Improving a minibinder against a Streptomyces carrier domain-containing protein

The target is a carrier domain-containing protein from Streptomyces, and the sequence used here may be just one domain of it.

Target sequence: MSDHTAAPAPTALAEVISRVTDVPAGQLTGDTRFDALGHWNSFAALRLLTAVEEHYGIKLDLRTYLGTETVGGLAGLIGAAPGGQRR

Starting minibinder, 94 residues: SAEIREALRKEIRRTLRKIRKTVDEIVDENDPAEVQVARSIYRTIRKLRGMLPDLSEDDLELLLAVLEGFLKNLKKKKAKKRAEKGGKGKKKNN

Co-folded model of the target and the binder:
Amino acid sequence: MSDHTAAPAPTALAEVISRVTDVPAGQLTGDTRFDALGHWNSFAALRLLTAVEEHYGIKLDLRTYLGTETVGGLAGLIGAAPGGQRR
Amino acid sequence: SAEIREALRKEIRRTLRKIRKTVDEIVDENDPAEVQVARSIYRTIRKLRGMLPDLSEDDLELLLAVLEGFLKNLKKKKAKKRAEKGGKGKKKNN
Repeated sequence: MSDHTAAPAPTALAEVISRVTDVPAGQLTGDTRFDALGHWNSFAALRLLTAVEEHYGIKLDLRTYLGTETVGGLAGLIGAAPGGQRR
Repeated sequence: SAEIREALRKEIRRTLRKIRKTVDEIVDENDPAEVQVARSIYRTIRKLRGMLPDLSEDDLELLLAVLEGFLKNLKKKKAKKRAEKGGKGKKKNN
């Protein structure tokens, strides 16, 4: 169980999300829900997917990705992906 | 099946082409922020086209639904933008 309000998002992921959403990276935590971000829509989700895949050099399962609701969930998905972290 | 996947890929490519065309019609080329968003969309379209051979039938159906939803909202945005630019009075039966 979490003992703080929210853990910080990983720095690289926070910067990628910030670039797509215009939300300052410092405001992102593992508990941040994507649908709570301003201007979040279905194409923003696709824009983020391609940015993440490019940045980390990975491929994410589309259905699993689209079902992921939080920044922390996405960080976990990235960490589990074949190819792993490269940057 | 292979036939269904091919049909879905064709429809996705058609939808992506419509999205690009609609973005081209909406973007204000004199607004750097809008241009930046448009370029991000174009880049995403290229990456999505590259993914199509690797997607399952279920994933292709999901992607098509997402793109059709976005295109619908984009067309609403286009109509609203044209009404604001061309309209003087209210459009609501006045």

The site is mostly helical. Target residues F43, L46, L49, L62 and L66 offer nonpolar surface, S42 and T50 add small polar groups, and charged residues include D22, R47, E53, E54, K59, D61 and R63. The starting binder meets this surface with its second and third helices.

Every structure and every effect on binding described here is computed, not measured in an experiment. Each variant is made from the running best and compared with it, beginning with the starting design. Mutations always refer to the binder.

1. M51→F, L63→M and F70→V give a predicted loss. In the starting design, binder L63 rests on target L46 and binder F70 on target F43, while binder M51 only grazes target L49 and E53. The variant cannot be placed reliably on the target, so there are no new contacts to show which mutation does the harm.

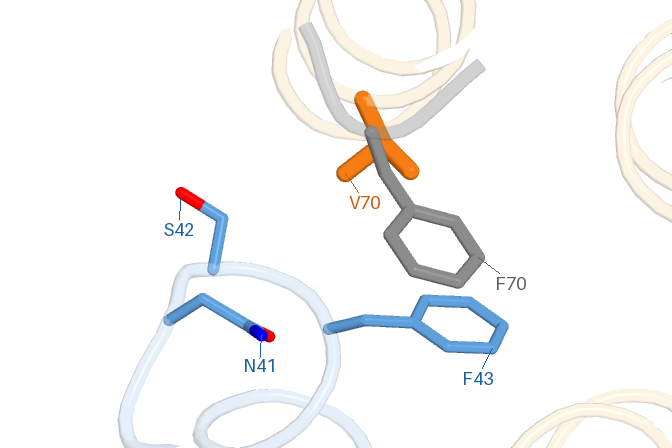
Binder F70→V beside target N41, S42 and F43, with the old side chain gray, the new one orange and target residues blue. Here and below, any dashes link polar atoms that lie close in one sampled model; a bond that most other predictions lack is treated as absent in the text.

2. With L48→I, L63→V and F70→V, predicted affinity is lower. Both original leucines touch target L46, and the phenylalanine touches target F43. The replacements remain nonpolar but branch close to the backbone, and two are shorter. They may fit less well, although no dependable model of the complex is available to confirm this.

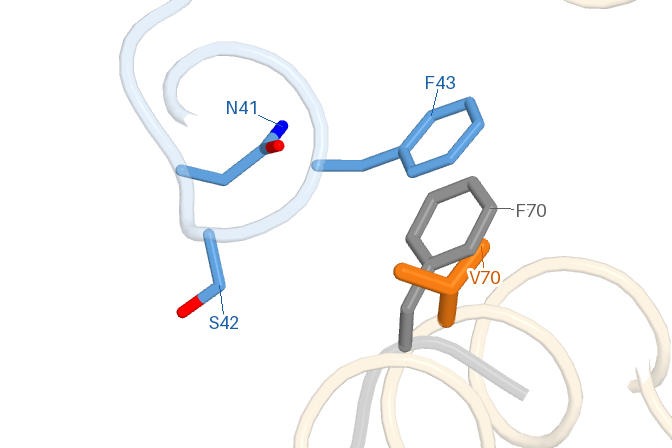
Binder F70→V near target N41, S42 and F43.

3. I41→Y, K47→Y and D59→V lead to a predicted loss. Each position keeps its packing partner and adds another: binder Y41 reaches target R47, binder Y47 reaches target E54, and binder V59 reaches target R63. The valine also removes a negative charge close to target D61. These changes look helpful, so the contacts do not explain the result.

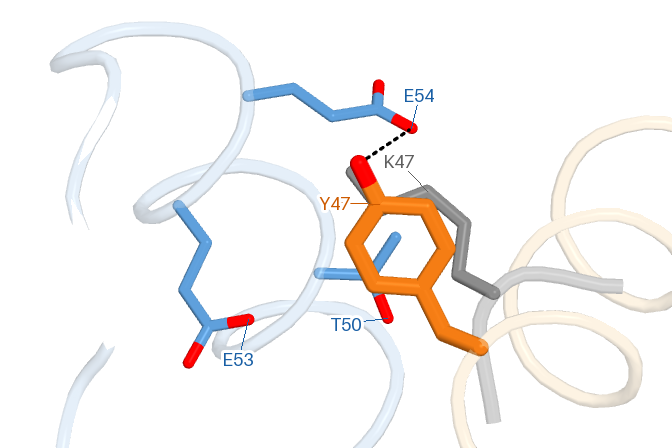
Binder K47→Y with target T50, E53 and E54.

4. V66→Q and L67→R bring a large predicted loss. Originally, binder V66 lies against target S42 and L46, and binder L67 against target F43 and L46. The variant has no trustworthy bound arrangement. A likely reason is that glutamine and arginine must give up water to cover this largely nonpolar patch, which offers little in return.

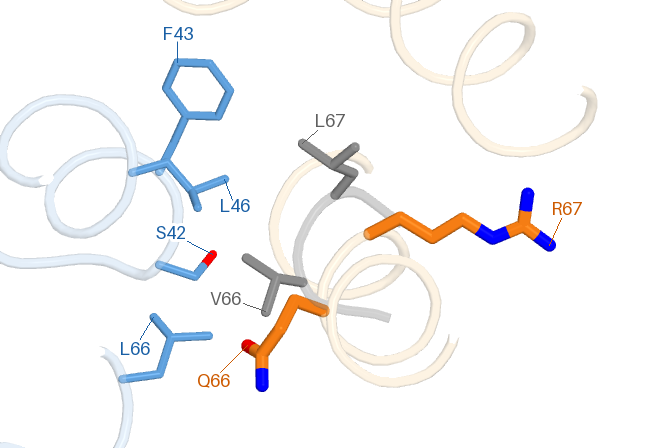
Binder V66→Q and L67→R, overlaid on the earlier pose, with target S42, F43, L46 and L66.

5. For T44→F, L48→Y and D59→A, predicted affinity is much lower. Binder T44 normally sits among target F43, L46 and R47, with binder L48 also on target L46 and binder D59 against target L62. Two aromatic rings may overcrowd the middle of the interface, but the variant's placement is too uncertain to tell.

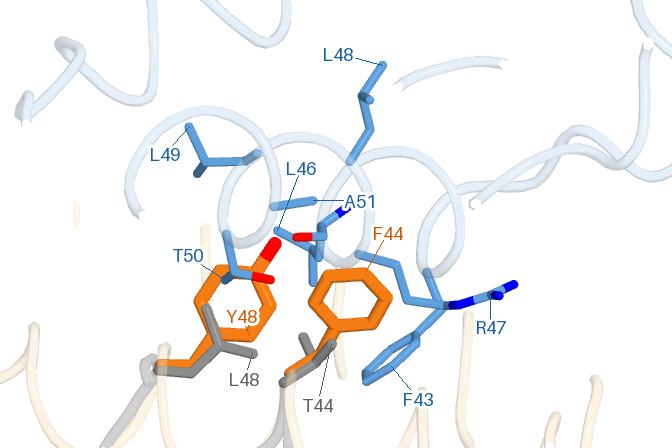
Binder T44→F and L48→Y, overlaid on the earlier pose, with target residues including F43, L46, R47 and T50.

6. S40→D and K47→H produce a large predicted gain. At binder position 40, a hydrogen bond to target R47 becomes a salt bridge. Binder H47 keeps the lysine's contact with target T50 and also lies against target E53, forming a hydrogen bond with it, as a compact polar ring is well suited to do. Nearby, binder M51 settles onto target L49. Either mutation could contribute, and both enter the running best.

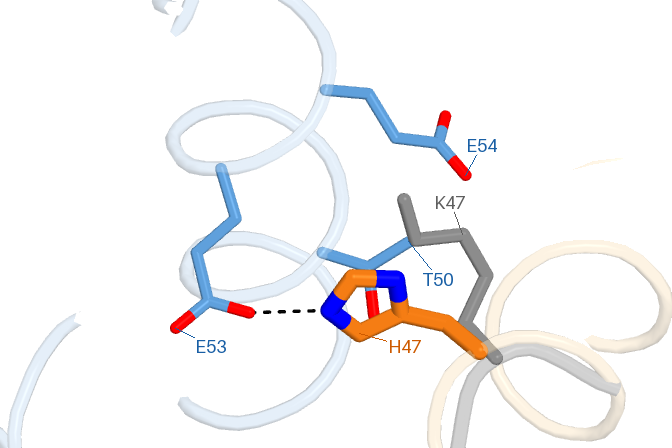
Binder K47→H with target T50, E53 and E54.

7. I41→L, R43→K and L48→P cause a large predicted loss. In the running best, these positions contact target F43, E54 and L46 respectively, the arginine through a salt bridge. No reliable complex emerges for the variant. Proline is the natural suspect, because it lacks the backbone hydrogen bond donor that the second helix needs, but its effect is not isolated.

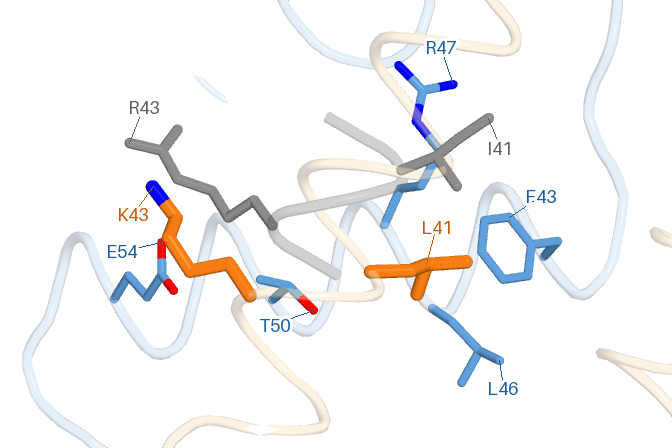
Binder I41→L and R43→K, overlaid on the earlier pose, with target F43, L46, R47, T50 and E54.

8. After T44→W and F70→I, predicted affinity is much lower. Binder W44 still touches target F43 and R47 but trades target L46 for T50, while binder I70 touches target F43 and L46. The salt bridge from binder D40 to target R47 disappears, as do the contacts of binder L48 with target L46 and binder V66 with target S42. Although binder L62 gains target R63, the pattern suggests that the bulky tryptophan pushes its neighbors out of place.

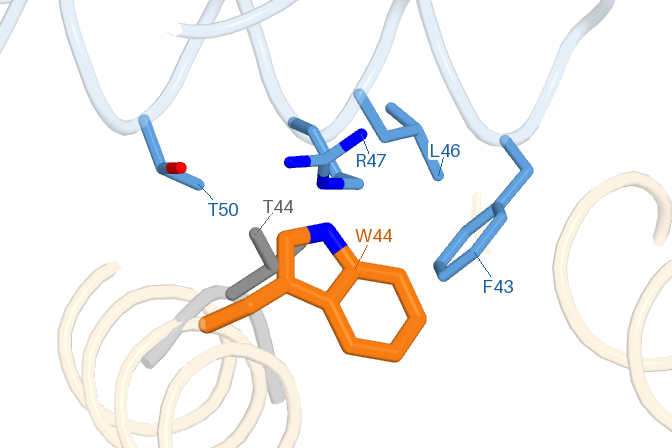
Binder T44→W among target F43, L46, R47 and T50.

9. D40→G, R43→K and L62→F result in a predicted loss. Binder K43 preserves the salt bridge to target E54 and adds contact with target T50, and binder F62 meets target L66 as the leucine does. Glycine, however, gives up the interaction with target R47 and tends to loosen helices, which makes it a plausible cause.

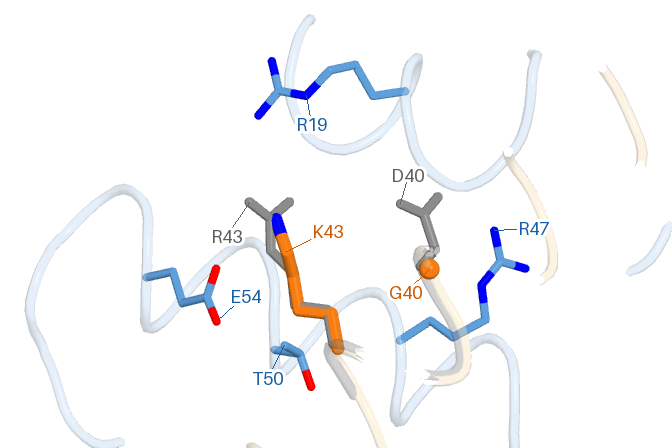
Binder R43→K and D40→G with target R19, R47, T50 and E54.

10. I41→F and R43→N leave predicted affinity about the same. Binder F41 keeps target F43 and adds target R47, while binder N43 holds target E54 with a hydrogen bond in place of a salt bridge. Binder L62 and L67 pick up target R63 and L46 respectively. Extra packing may offset the missing charge pair. Neither mutation is carried forward.

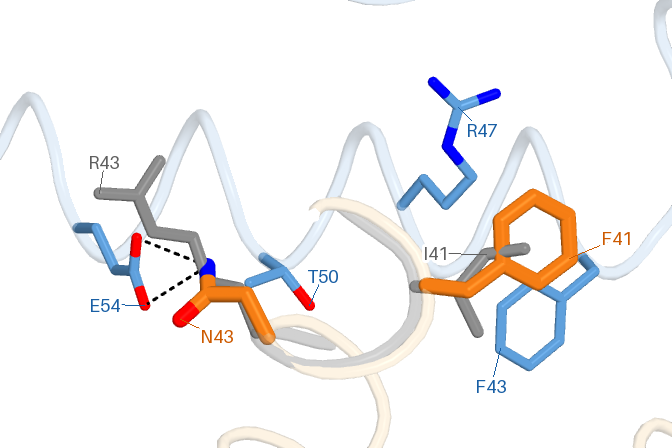
Binder R43→N and I41→F with target F43, R47, T50 and E54.

11. Pairing L62→Q with L67→Y gives a large predicted loss. The leucine at binder position 62 rests on target L66, whereas glutamine only brushes target R63 and L66. Binder Y67 retains target F43 and adds target L46, but binder M51 leaves target L49. Reduced nonpolar packing, or a hydroxyl brought into oily surroundings, could be responsible.

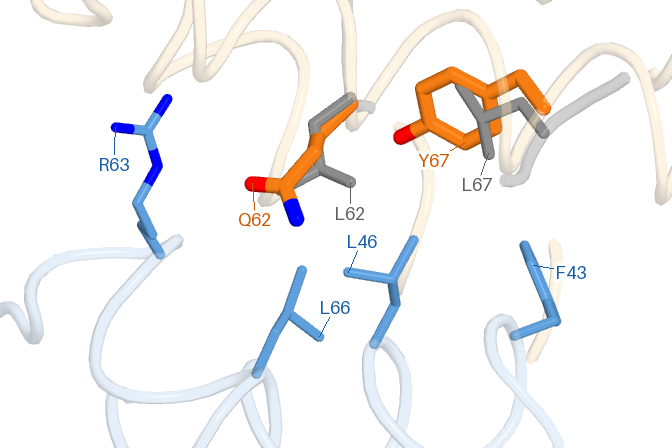
Binder L67→Y and L62→Q with target F43, L46, R63 and L66.

12. With H47→G and F70→G, predicted affinity is far lower. Binder G47 loses the hydrogen bond to target E53 and scarcely reaches target T50, and binder R43 parts from target E54. Binder G70 only skims target S42 and F43, although I19 on the binder's first helix now meets that phenylalanine. New contacts from binder L62 and L67 to target R63 and L46 apparently cannot make up for the lost hold on the two glutamates.

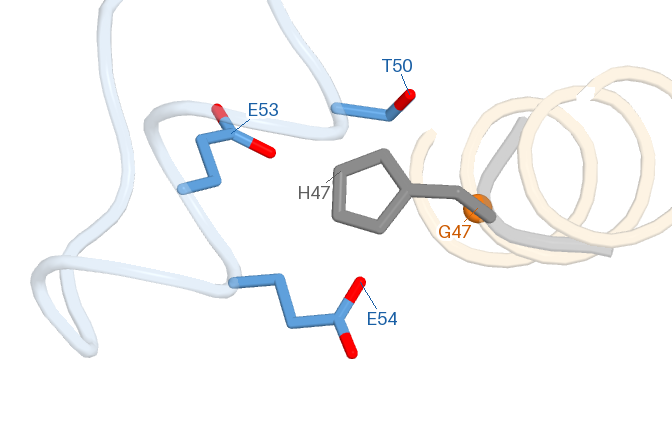
Binder H47→G with target T50, E53 and E54.

13. H47→M, L62→D and F70→I also yield a large predicted loss. Methionine cannot reproduce the histidine's hydrogen bond to target E53, aspartate puts a charge where leucine meets target L66, and isoleucine changes the shape presented to target F43. Any of these might matter, since the variant's position on the target is unresolved.

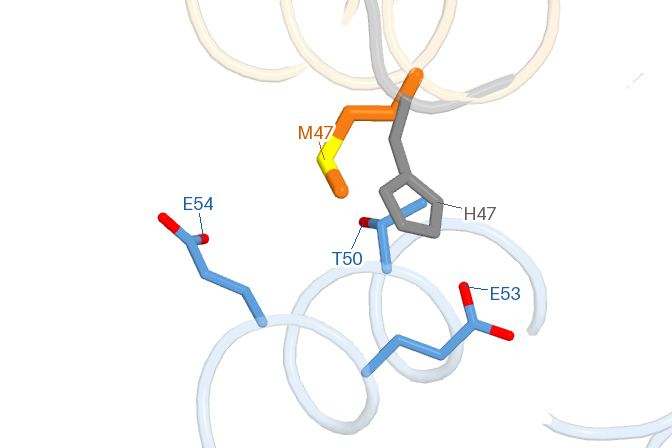
Binder H47→M beside target T50, E53 and E54.

14. R43→K and L63→F make predicted affinity much lower. Binder K43 maintains the salt bridge to target E54, and binder F63 keeps target L46 while adding target L62. The contacts offer no clear explanation. The ring may be too bulky for its place, but every variant with lysine at binder position 43 also shows a predicted loss, so neither mutation can be cleared.

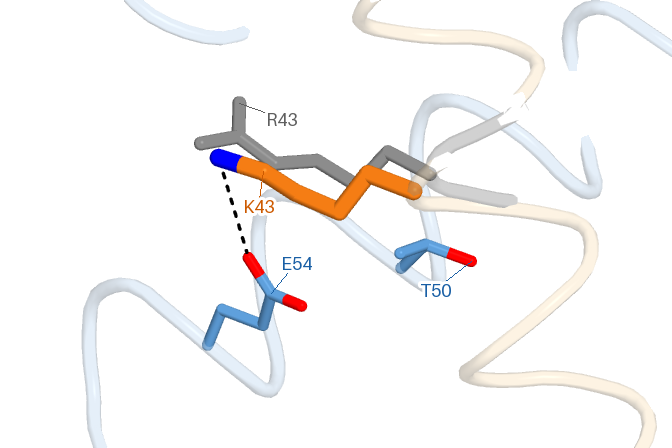
Binder R43→K with target T50 and E54.

15. D40→S and F70→G give a predicted gain. Binder position 40 returns from a salt bridge to a hydrogen bond with target R47. Binder G70 hardly contacts the target, and binder I19 again meets target F43. Binder T44 exchanges target F43 for T50, binder L62 gains the target's own L62, and binder M51 loses target L49. Removing the ring may let the helices settle differently. Because variant 12 shares F70→G, its predicted loss now seems more likely to stem from removing the histidine. Both mutations pass into the running best.

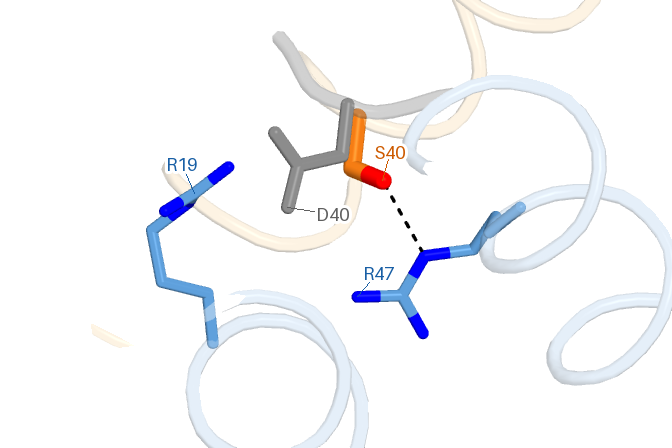
Binder D40→S with target R19 and R47.

16. With I19→A, Q36→R and G69→D, predicted affinity is higher. Binder A19 still touches target F43 despite its smaller size. The other two positions previously have no stable partner, but binder R36 now forms a salt bridge with target D22, and binder D69 lies against target S42 and hydrogen bonds to it. These added polar pairs plausibly account for the change, though none of the mutations is tested alone. All three are kept.

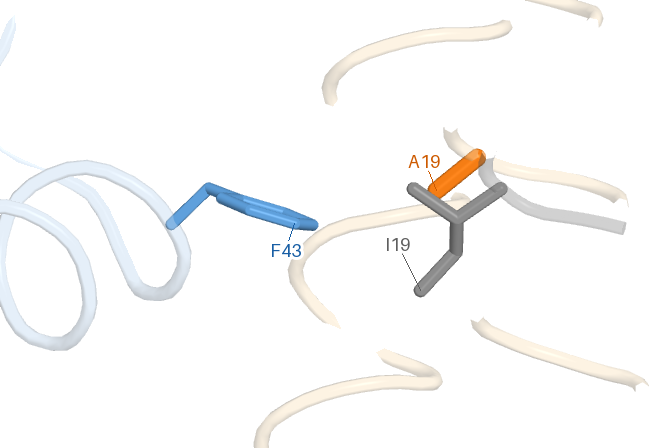
Binder I19→A next to target F43.

Variant 16 is the best design overall, with a confidently modelled interface and a large predicted gain over the start. Its net mutations are I19→A, Q36→R, K47→H, G69→D and F70→G.

Final sequence: SAEIREALRKEIRRTLRKARKTVDEIVDENDPAEVRVARSIYRTIRHLRGMLPDLSEDDLELLLAVLEDGLKNLKKKKAKKRAEKGGKGKKKNN

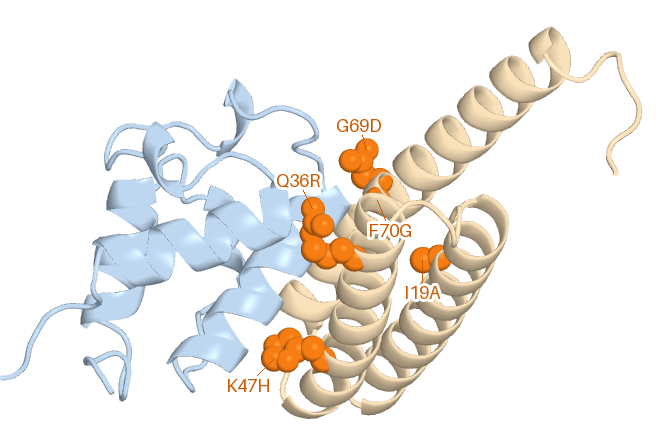
The whole final complex, with the target pale blue, the binder pale orange and side chains that differ from the start as orange spheres.

Against this target, the predictions favor a core of moderately sized, mostly nonpolar side chains. Binder A19, I41, L67 and L74 cover target F43, while binder T44, L48, L63, V66 and L67 surround target L46. Binder L62 extends the packing to target L62, R63 and L66. Binder position 70 does not need an aromatic ring, and glycine serves there in the best design.

Around that core, the predictions favor matched polar partners, notably binder H47 against target T50 and E53. Binder R36, R43 and D54 pair with the opposite charges of target D22, E54 and K59, and binder S40 and D69 form hydrogen bonds with target R47 and S42. A salt bridge at binder position 40 appears optional.

The predictions disfavor variants with large rings at binder position 44, polar or charged replacements at 62, 66 and 67, proline in the second helix, or substitutions for binder H47, L48 or L63. These changes all come with other mutations, so they are cautions and not separately established rules. Extra contacts alone do not ensure higher predicted affinity, and the favored designs keep the nonpolar core covered while adding polar pairs at its edge.